The target is a nucleic acid-binding protein from Halobacteria, with this sequence: MIVVDTSAFVSLAVGDVLDIVLEEYSVHTTQHVHDELAETATSDDGHGDAADAVLDSVAAITVHESPDPSIETSRIDAGEASCIELANNEEASFLITDDLRALPELQALTDAQVAISPIVLRALVTRDVLSAAVARDRLDQIAQSRDWLGAPIYRRAQELFE

The starting design is an 89-residue minibinder: MTVDEFFQTPDMQNLIADFKRDVAALGFSPEAEAFVLDGLDTFNEVLKGVMRERVRENGGVISEEIKQFTLNRFRRFHSQTMLILRVLQ

A model of the two together, with the target as the first chain:
Amino acid sequence: MIVVDTSAFVSLAVGDVLDIVLEEYSVHTTQHVHDELAETATSDDGHGDAADAVLDSVAAITVHESPDPSIETSRIDAGEASCIELANNEEASFLITDDLRALPELQALTDAQVAISPIVLRALVTRDVLSAAVARDRLDQIAQSRDWLGAPIYRRAQELFE
Amino acid sequence: MTVDEFFQTPDMQNLIADFKRDVAALGFSPEAEAFVLDGLDTFNEVLKGVMRERVRENGGVISEEIKQFTLNRFRRFHSQTMLILRVLQ
């Protein structure tokens, strides 16, 4: 099973790969993430449309009740903390997030493999359910939406698919 | 021994040095490398907290199991981070 947070769901929907991920993986999330998606869906922009697409697919997602998490730090929010608790309680294989600033904290707080959406795209190509060319195009859509190209240490991940 | 002292042991210091060497080999700009090394410091700070909680639950004793837990989580962090950085290089 994989645990997916709000930022990763939005990215997967923006990249038009959400349905493929839901077919290939047992996708789990928390009520906190569901509520964040509902709030995001009220926006009249591309992220709002992406959140709507995730909510439209909610029947294929296992949403866990999540009381207020006991794990909180200055760099992770309640949605991320609830996903850590879910991942630990269910011994999830992966926690998928696109919050790059939170990665070191998330990696310290769970035994789950913490990955970003480009890693998920690479996994789909390896499984032969997505071509490398299509994956590269979808990664570009995600990277533009997430403003990754403005981060000083990150380069475009297109070379993964060349 | 304290958790802070455990992080000063050769076992932990060698892992930290290996991580820094592998990051340096990727050839990022100085600004990008500094961002990654800030992430390492953050990871270590939080991992110390996780280790302290396990020690508290174990009656204040740093057992071999707690040491191996900490070392293994650092090794996992190292492996996962290198995968992510090669993706973003």

All structures and binding effects described here come from computer prediction, and none from laboratory measurement.

The binder docks through its third and fourth helices. On helix 3, T42, F43 and V46 cover the target helix running from P104 to L109. On helix 4, R73 and R76 engage target D111, while F77, Q80 and T81 gather around target Q107. Further along, L83, I84, V87 and L88 meet a largely hydrophobic target patch of I116, I119, Y154 and L160. This design is the first baseline.

F43N+F77S is expected to be a much weaker binder. In the baseline, F43 rests on target P104, Q107 and A108, and F77 also leans on Q107. With two small polar residues in their place, no reliable pose emerges, probably because so much buried surface disappears.

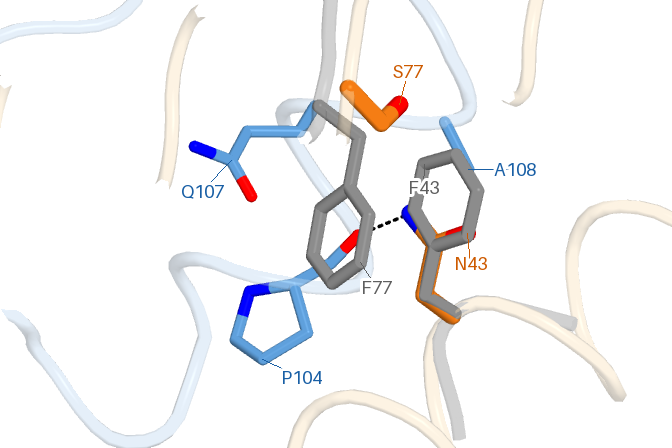
F43N+F77S beside target P104, Q107 and A108, with old side chains in gray, new ones in orange and target residues in blue. Throughout, dashed lines are the polar contacts of just the one model drawn; a bond that most other predictions lack is treated as absent in the text.

D38V+R73N is also expected to bind much more weakly. D38 only grazes target R75, but R73 forms a salt bridge with target D111 and a hydrogen bond to the A108 backbone. Asparagine lacks arginine's charge and reach, which may be why the design has no dependable placement.

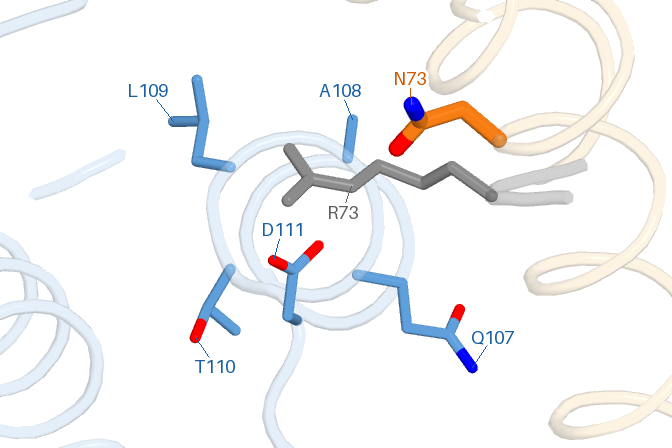
R73N beside target A108, T110 and D111.

With V46Y+Q89Y, the expectation is a far weaker binder. V46 nestles against target E105, A108 and L109, whereas Q89 just brushes target R156. The new complex is too uncertain to read contacts from, though a tyrosine could be too bulky for the valine's site.

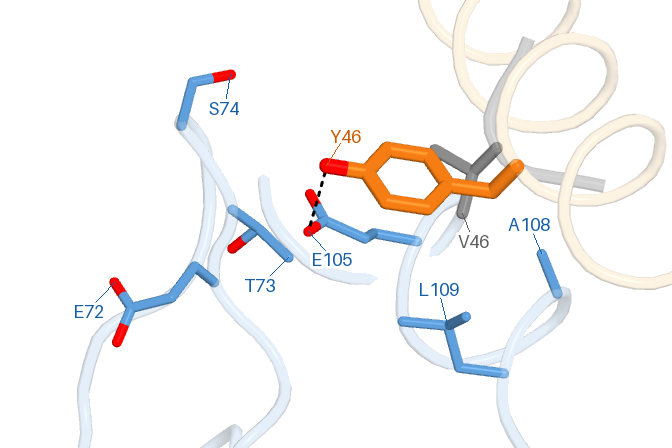
V46Y beside target E105, A108 and L109.

A32D+F43L is expected to be a much weaker binder. Leucine keeps target P104 and A108 but loses Q107, and the hydrogen bond from binder Q80 to Q107 goes too. D32 stays at the fringe, near target P152 and I153. The aromatic ring may help organize the contacts around Q107.

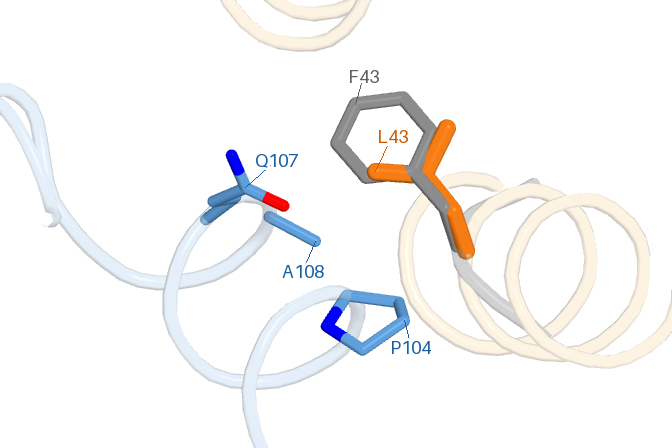
F43L beside target P104, Q107 and A108.

L88E+Q89N gives an expected weaker binder. L88 gives up its packing on target Y154, and neither new residue holds a steady contact. Binder L26, F28 and A32 pick up contacts, but T81 loses target Q107 and V87 loses target L160. A charge at 88 seems ill suited to this hydrophobic patch.

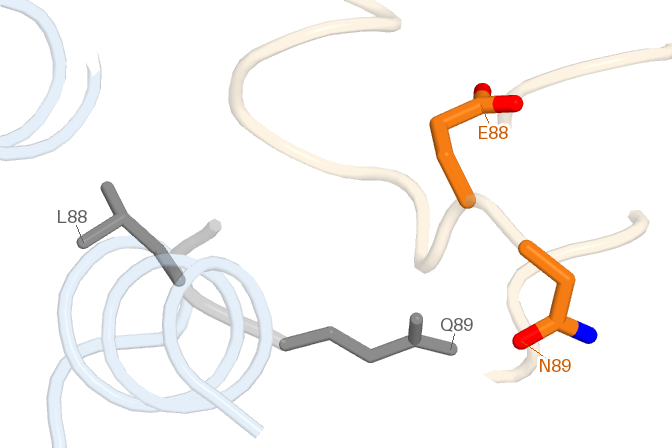
L88E+Q89N, with the old binder overlaid on the new pose and no target residue near enough to draw.

F69S+L83D is expected to be a stronger binder. Position 69 has no steady target contact before or after. Position 83 trades packing on target I119 for a light touch on I119 and R122. An acid near that arginine is plausibly favorable, although such faint contacts do not settle the cause. Both substitutions enter the baseline.

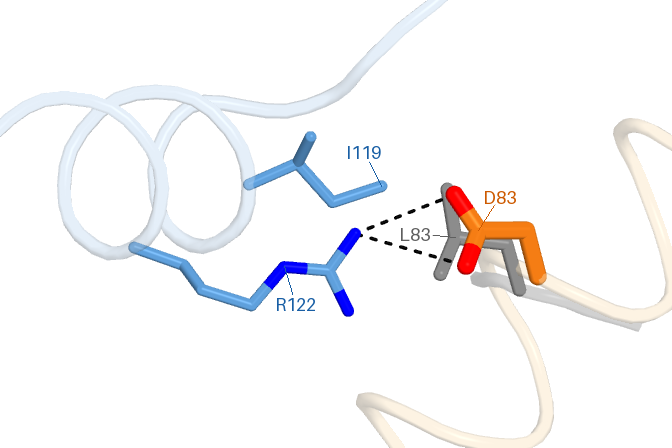
L83D beside target I119 and R122.

Against this new baseline, R73V+R76Q is expected to be a much weaker binder. Both arginines form salt bridges with target D111, and both bridges vanish. V73 has no lasting contact, and Q76 keeps only the hydrogen bond to the D111 backbone. That bond apparently cannot stand in for the charge pairs.

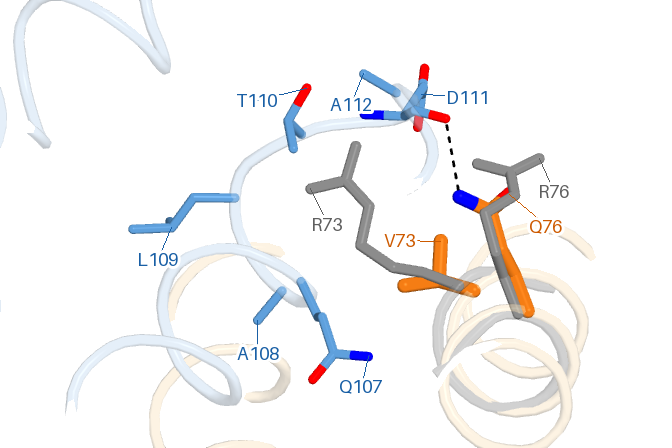
R73V+R76Q beside target A108, T110 and D111.

A far weaker binder is likewise expected from R73M+L88D. Methionine still lies against target A108 but supplies neither the hydrogen bond nor the salt bridge. D88 abandons target I116, which the leucine contacts in this baseline. The pose shifts, and binder R76 loses its hydrogen bond to the D111 backbone.

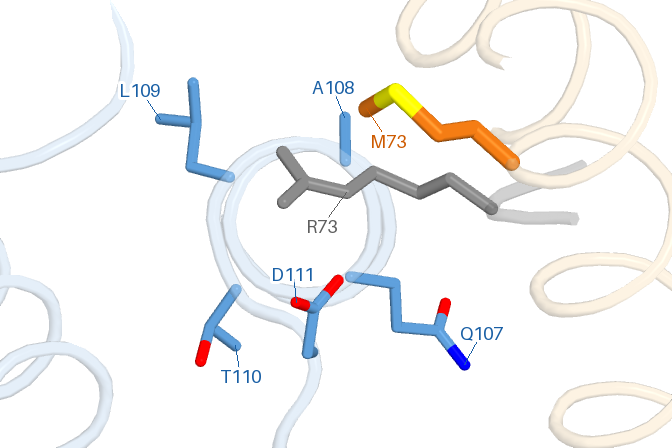
R73M beside target A108, T110 and D111.

V46L+I84V is expected to bind much more weakly. The longer L46 loses target L109, and binder R73 no longer packs against target A108. The shorter V84 keeps target I116 but exchanges I119 for L103. Both positions remain hydrophobic, so shape appears to matter at one or both.

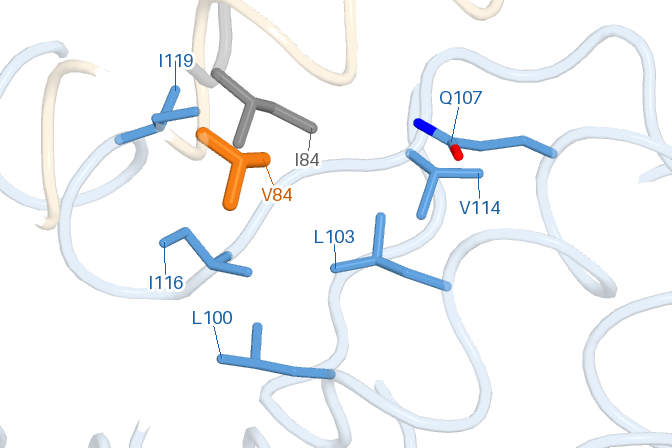
I84V beside target L103, I116 and I119.

For R73S+L88H, the expected result is a much weaker binder. Serine barely reaches target D111 and drops the arginine's contacts with A108. Histidine leaves target I116 and only skims L160. The design seems to loosen a charged anchor and a hydrophobic one together.

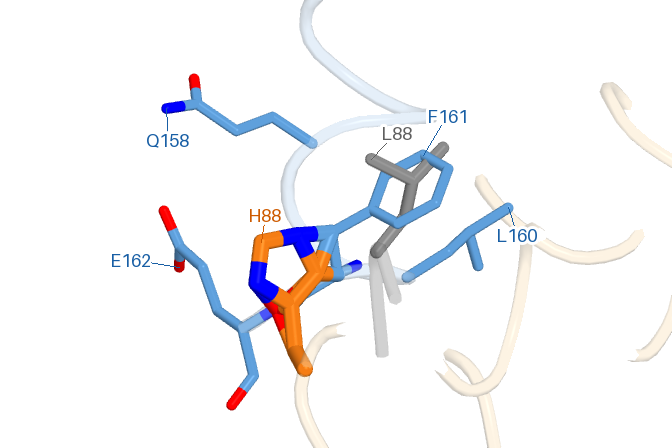
L88H near target L160 and F161, with the old binder overlaid on the new pose.

F43Y+D83R is expected to be a weaker binder. Tyrosine retains all three of the phenylalanine's target partners. R83 hydrogen-bonds to target Q113 and packs on I119, while binder Q80 loses its packing on Q113 and R73 its packing on A108. The cost could come from a positive charge near target R122, from the added hydroxyl, or from both.

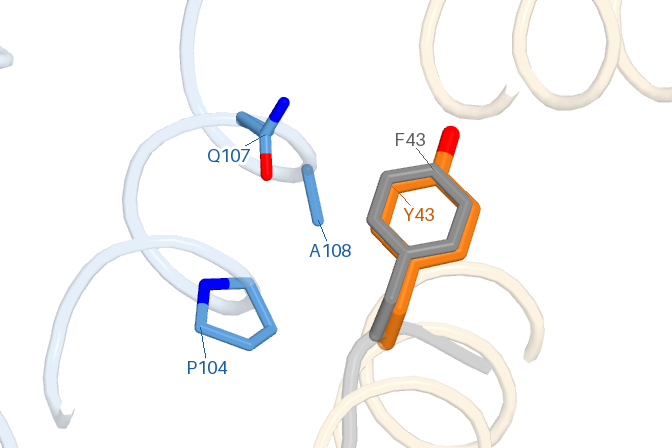
F43Y beside target P104, Q107 and A108.

F43L+R76Y yields an expected much weaker binder. It removes the ring lying over target P104, Q107 and A108, along with an arginine paired with target D111. No trustworthy pose results, so the effects cannot be separated.

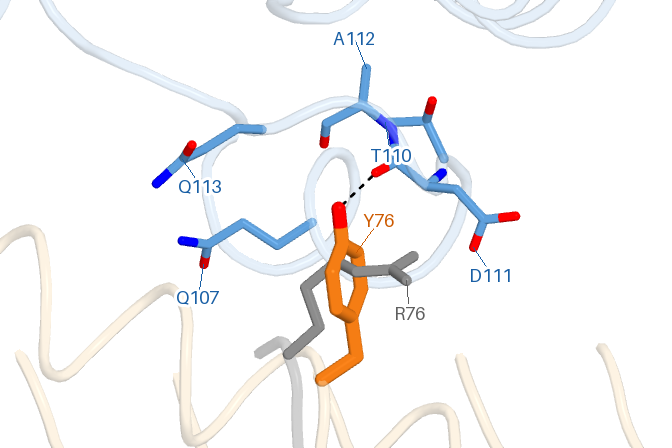
R76Y beside target T110, D111 and Q113.

T81L+V87L is expected to be a weaker binder. L81 cannot make the threonine's hydrogen bond to target Q107. L87 keeps target I119, swaps P118 for L160 and adds a backbone hydrogen bond with A157. These gains apparently fail to offset the losses, which include binder R76's hydrogen bond to D111 and L88's contact with I116.

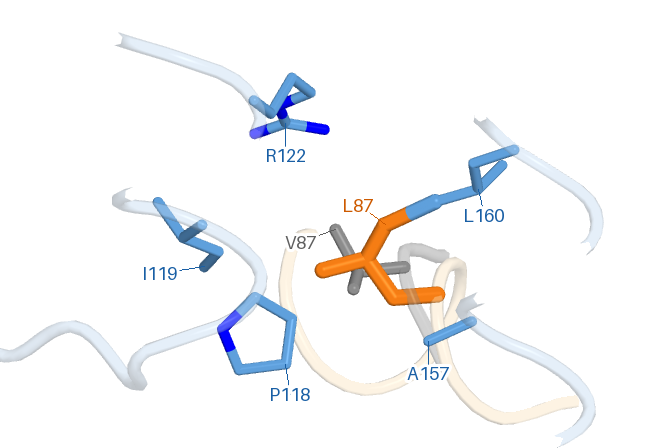
V87L beside target P118, I119, A157 and L160.

F28V+V46T is expected to be a stronger binder. Loop position 28 makes no steady target contact in either form. Threonine, branched like valine and similar in size, keeps target A108 and L109 while letting go of E105. The contacts offer no clear reason for the gain. The pair is carried into the baseline.

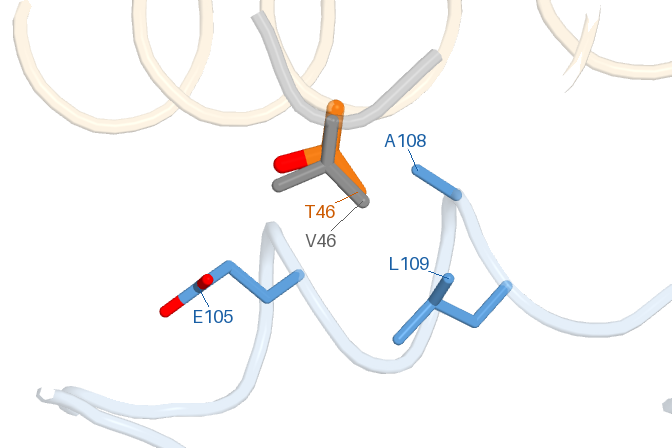
V46T beside target E105, A108 and L109.

With A32N+M82I, a stronger binder is expected. N32 reaches target I153, where alanine had no steady contact, and position 82 remains without a stable partner. Binder T81 regains its hydrogen bond to target Q107, and V87 and Q89 form backbone hydrogen bonds with target A157 and R156. The end of helix 4 may be better seated, through either substitution. This becomes the baseline.

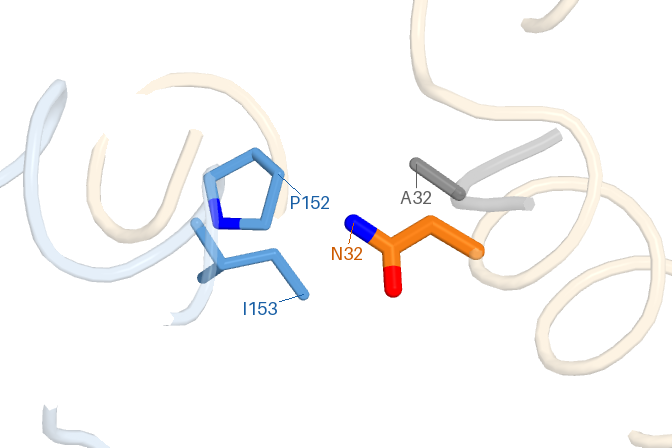
A32N beside target P152 and I153.

F77Y+L88H is expected to be a much weaker binder. Y77 still rests on target Q107, but H88 gives up the leucine's packing on target L100, I116 and I153 for a glancing contact with L160. Binder T81, I84 and Q89 lose contacts as well. The histidine is the likelier cause, though the tyrosine is never tested alone.

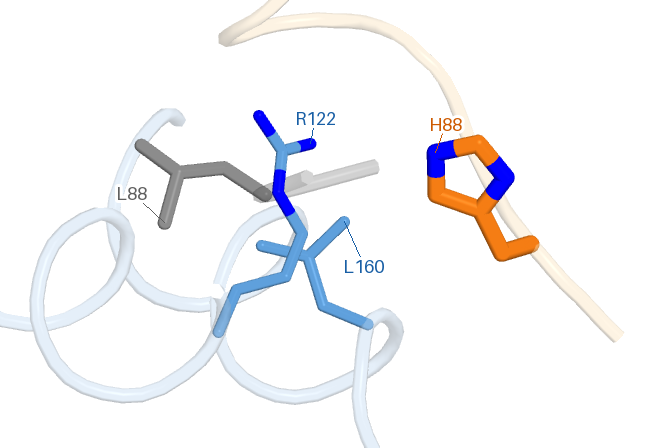
L88H near target R122 and L160, with the old binder overlaid on the new pose.

The best design overall carries F28V+A32N+V46T+F69S+M82I+L83D and is expected to be a much stronger binder than the start. Its confidently modelled interface includes salt bridges from binder D83 to target R122 and from binder D38 to target R75.

Its sequence is: MTVDEFFQTPDMQNLIADFKRDVAALGVSPENEAFVLDGLDTFNETLKGVMRERVRENGGVISEEIKQSTLNRFRRFHSQTIDILRVLQ

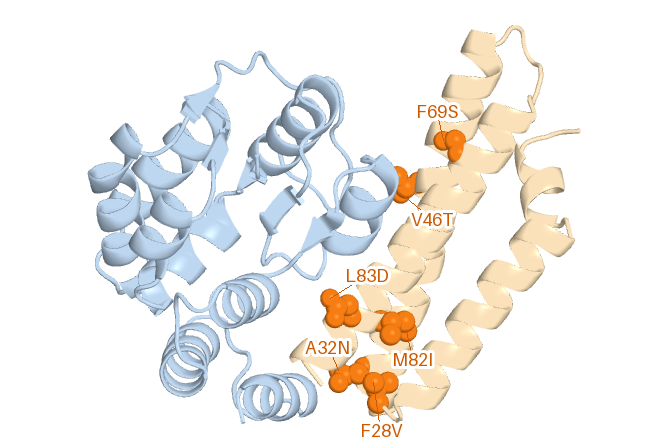
The final complex, with the target in pale blue, the binder in pale orange and the substituted side chains as orange spheres.

Because substitutions come in pairs, the preferences at single positions are inferences. The predictions favor arginines at binder positions 73 and 76, facing target D111. They favor phenylalanines at 43 and 77, with hydrogen-bonding Q80 and T81, around target Q107. Position 46 suits a small branched side chain against target A108 and L109. The target's hydrophobic patch is best met by I84, V87 and L88, with an acid at 83 near target R122 and an asparagine at 32 against target I153. The predictions argue against removing either arginine's charge, shrinking the ring at 43, enlarging position 46, or putting a polar or charged residue at 88.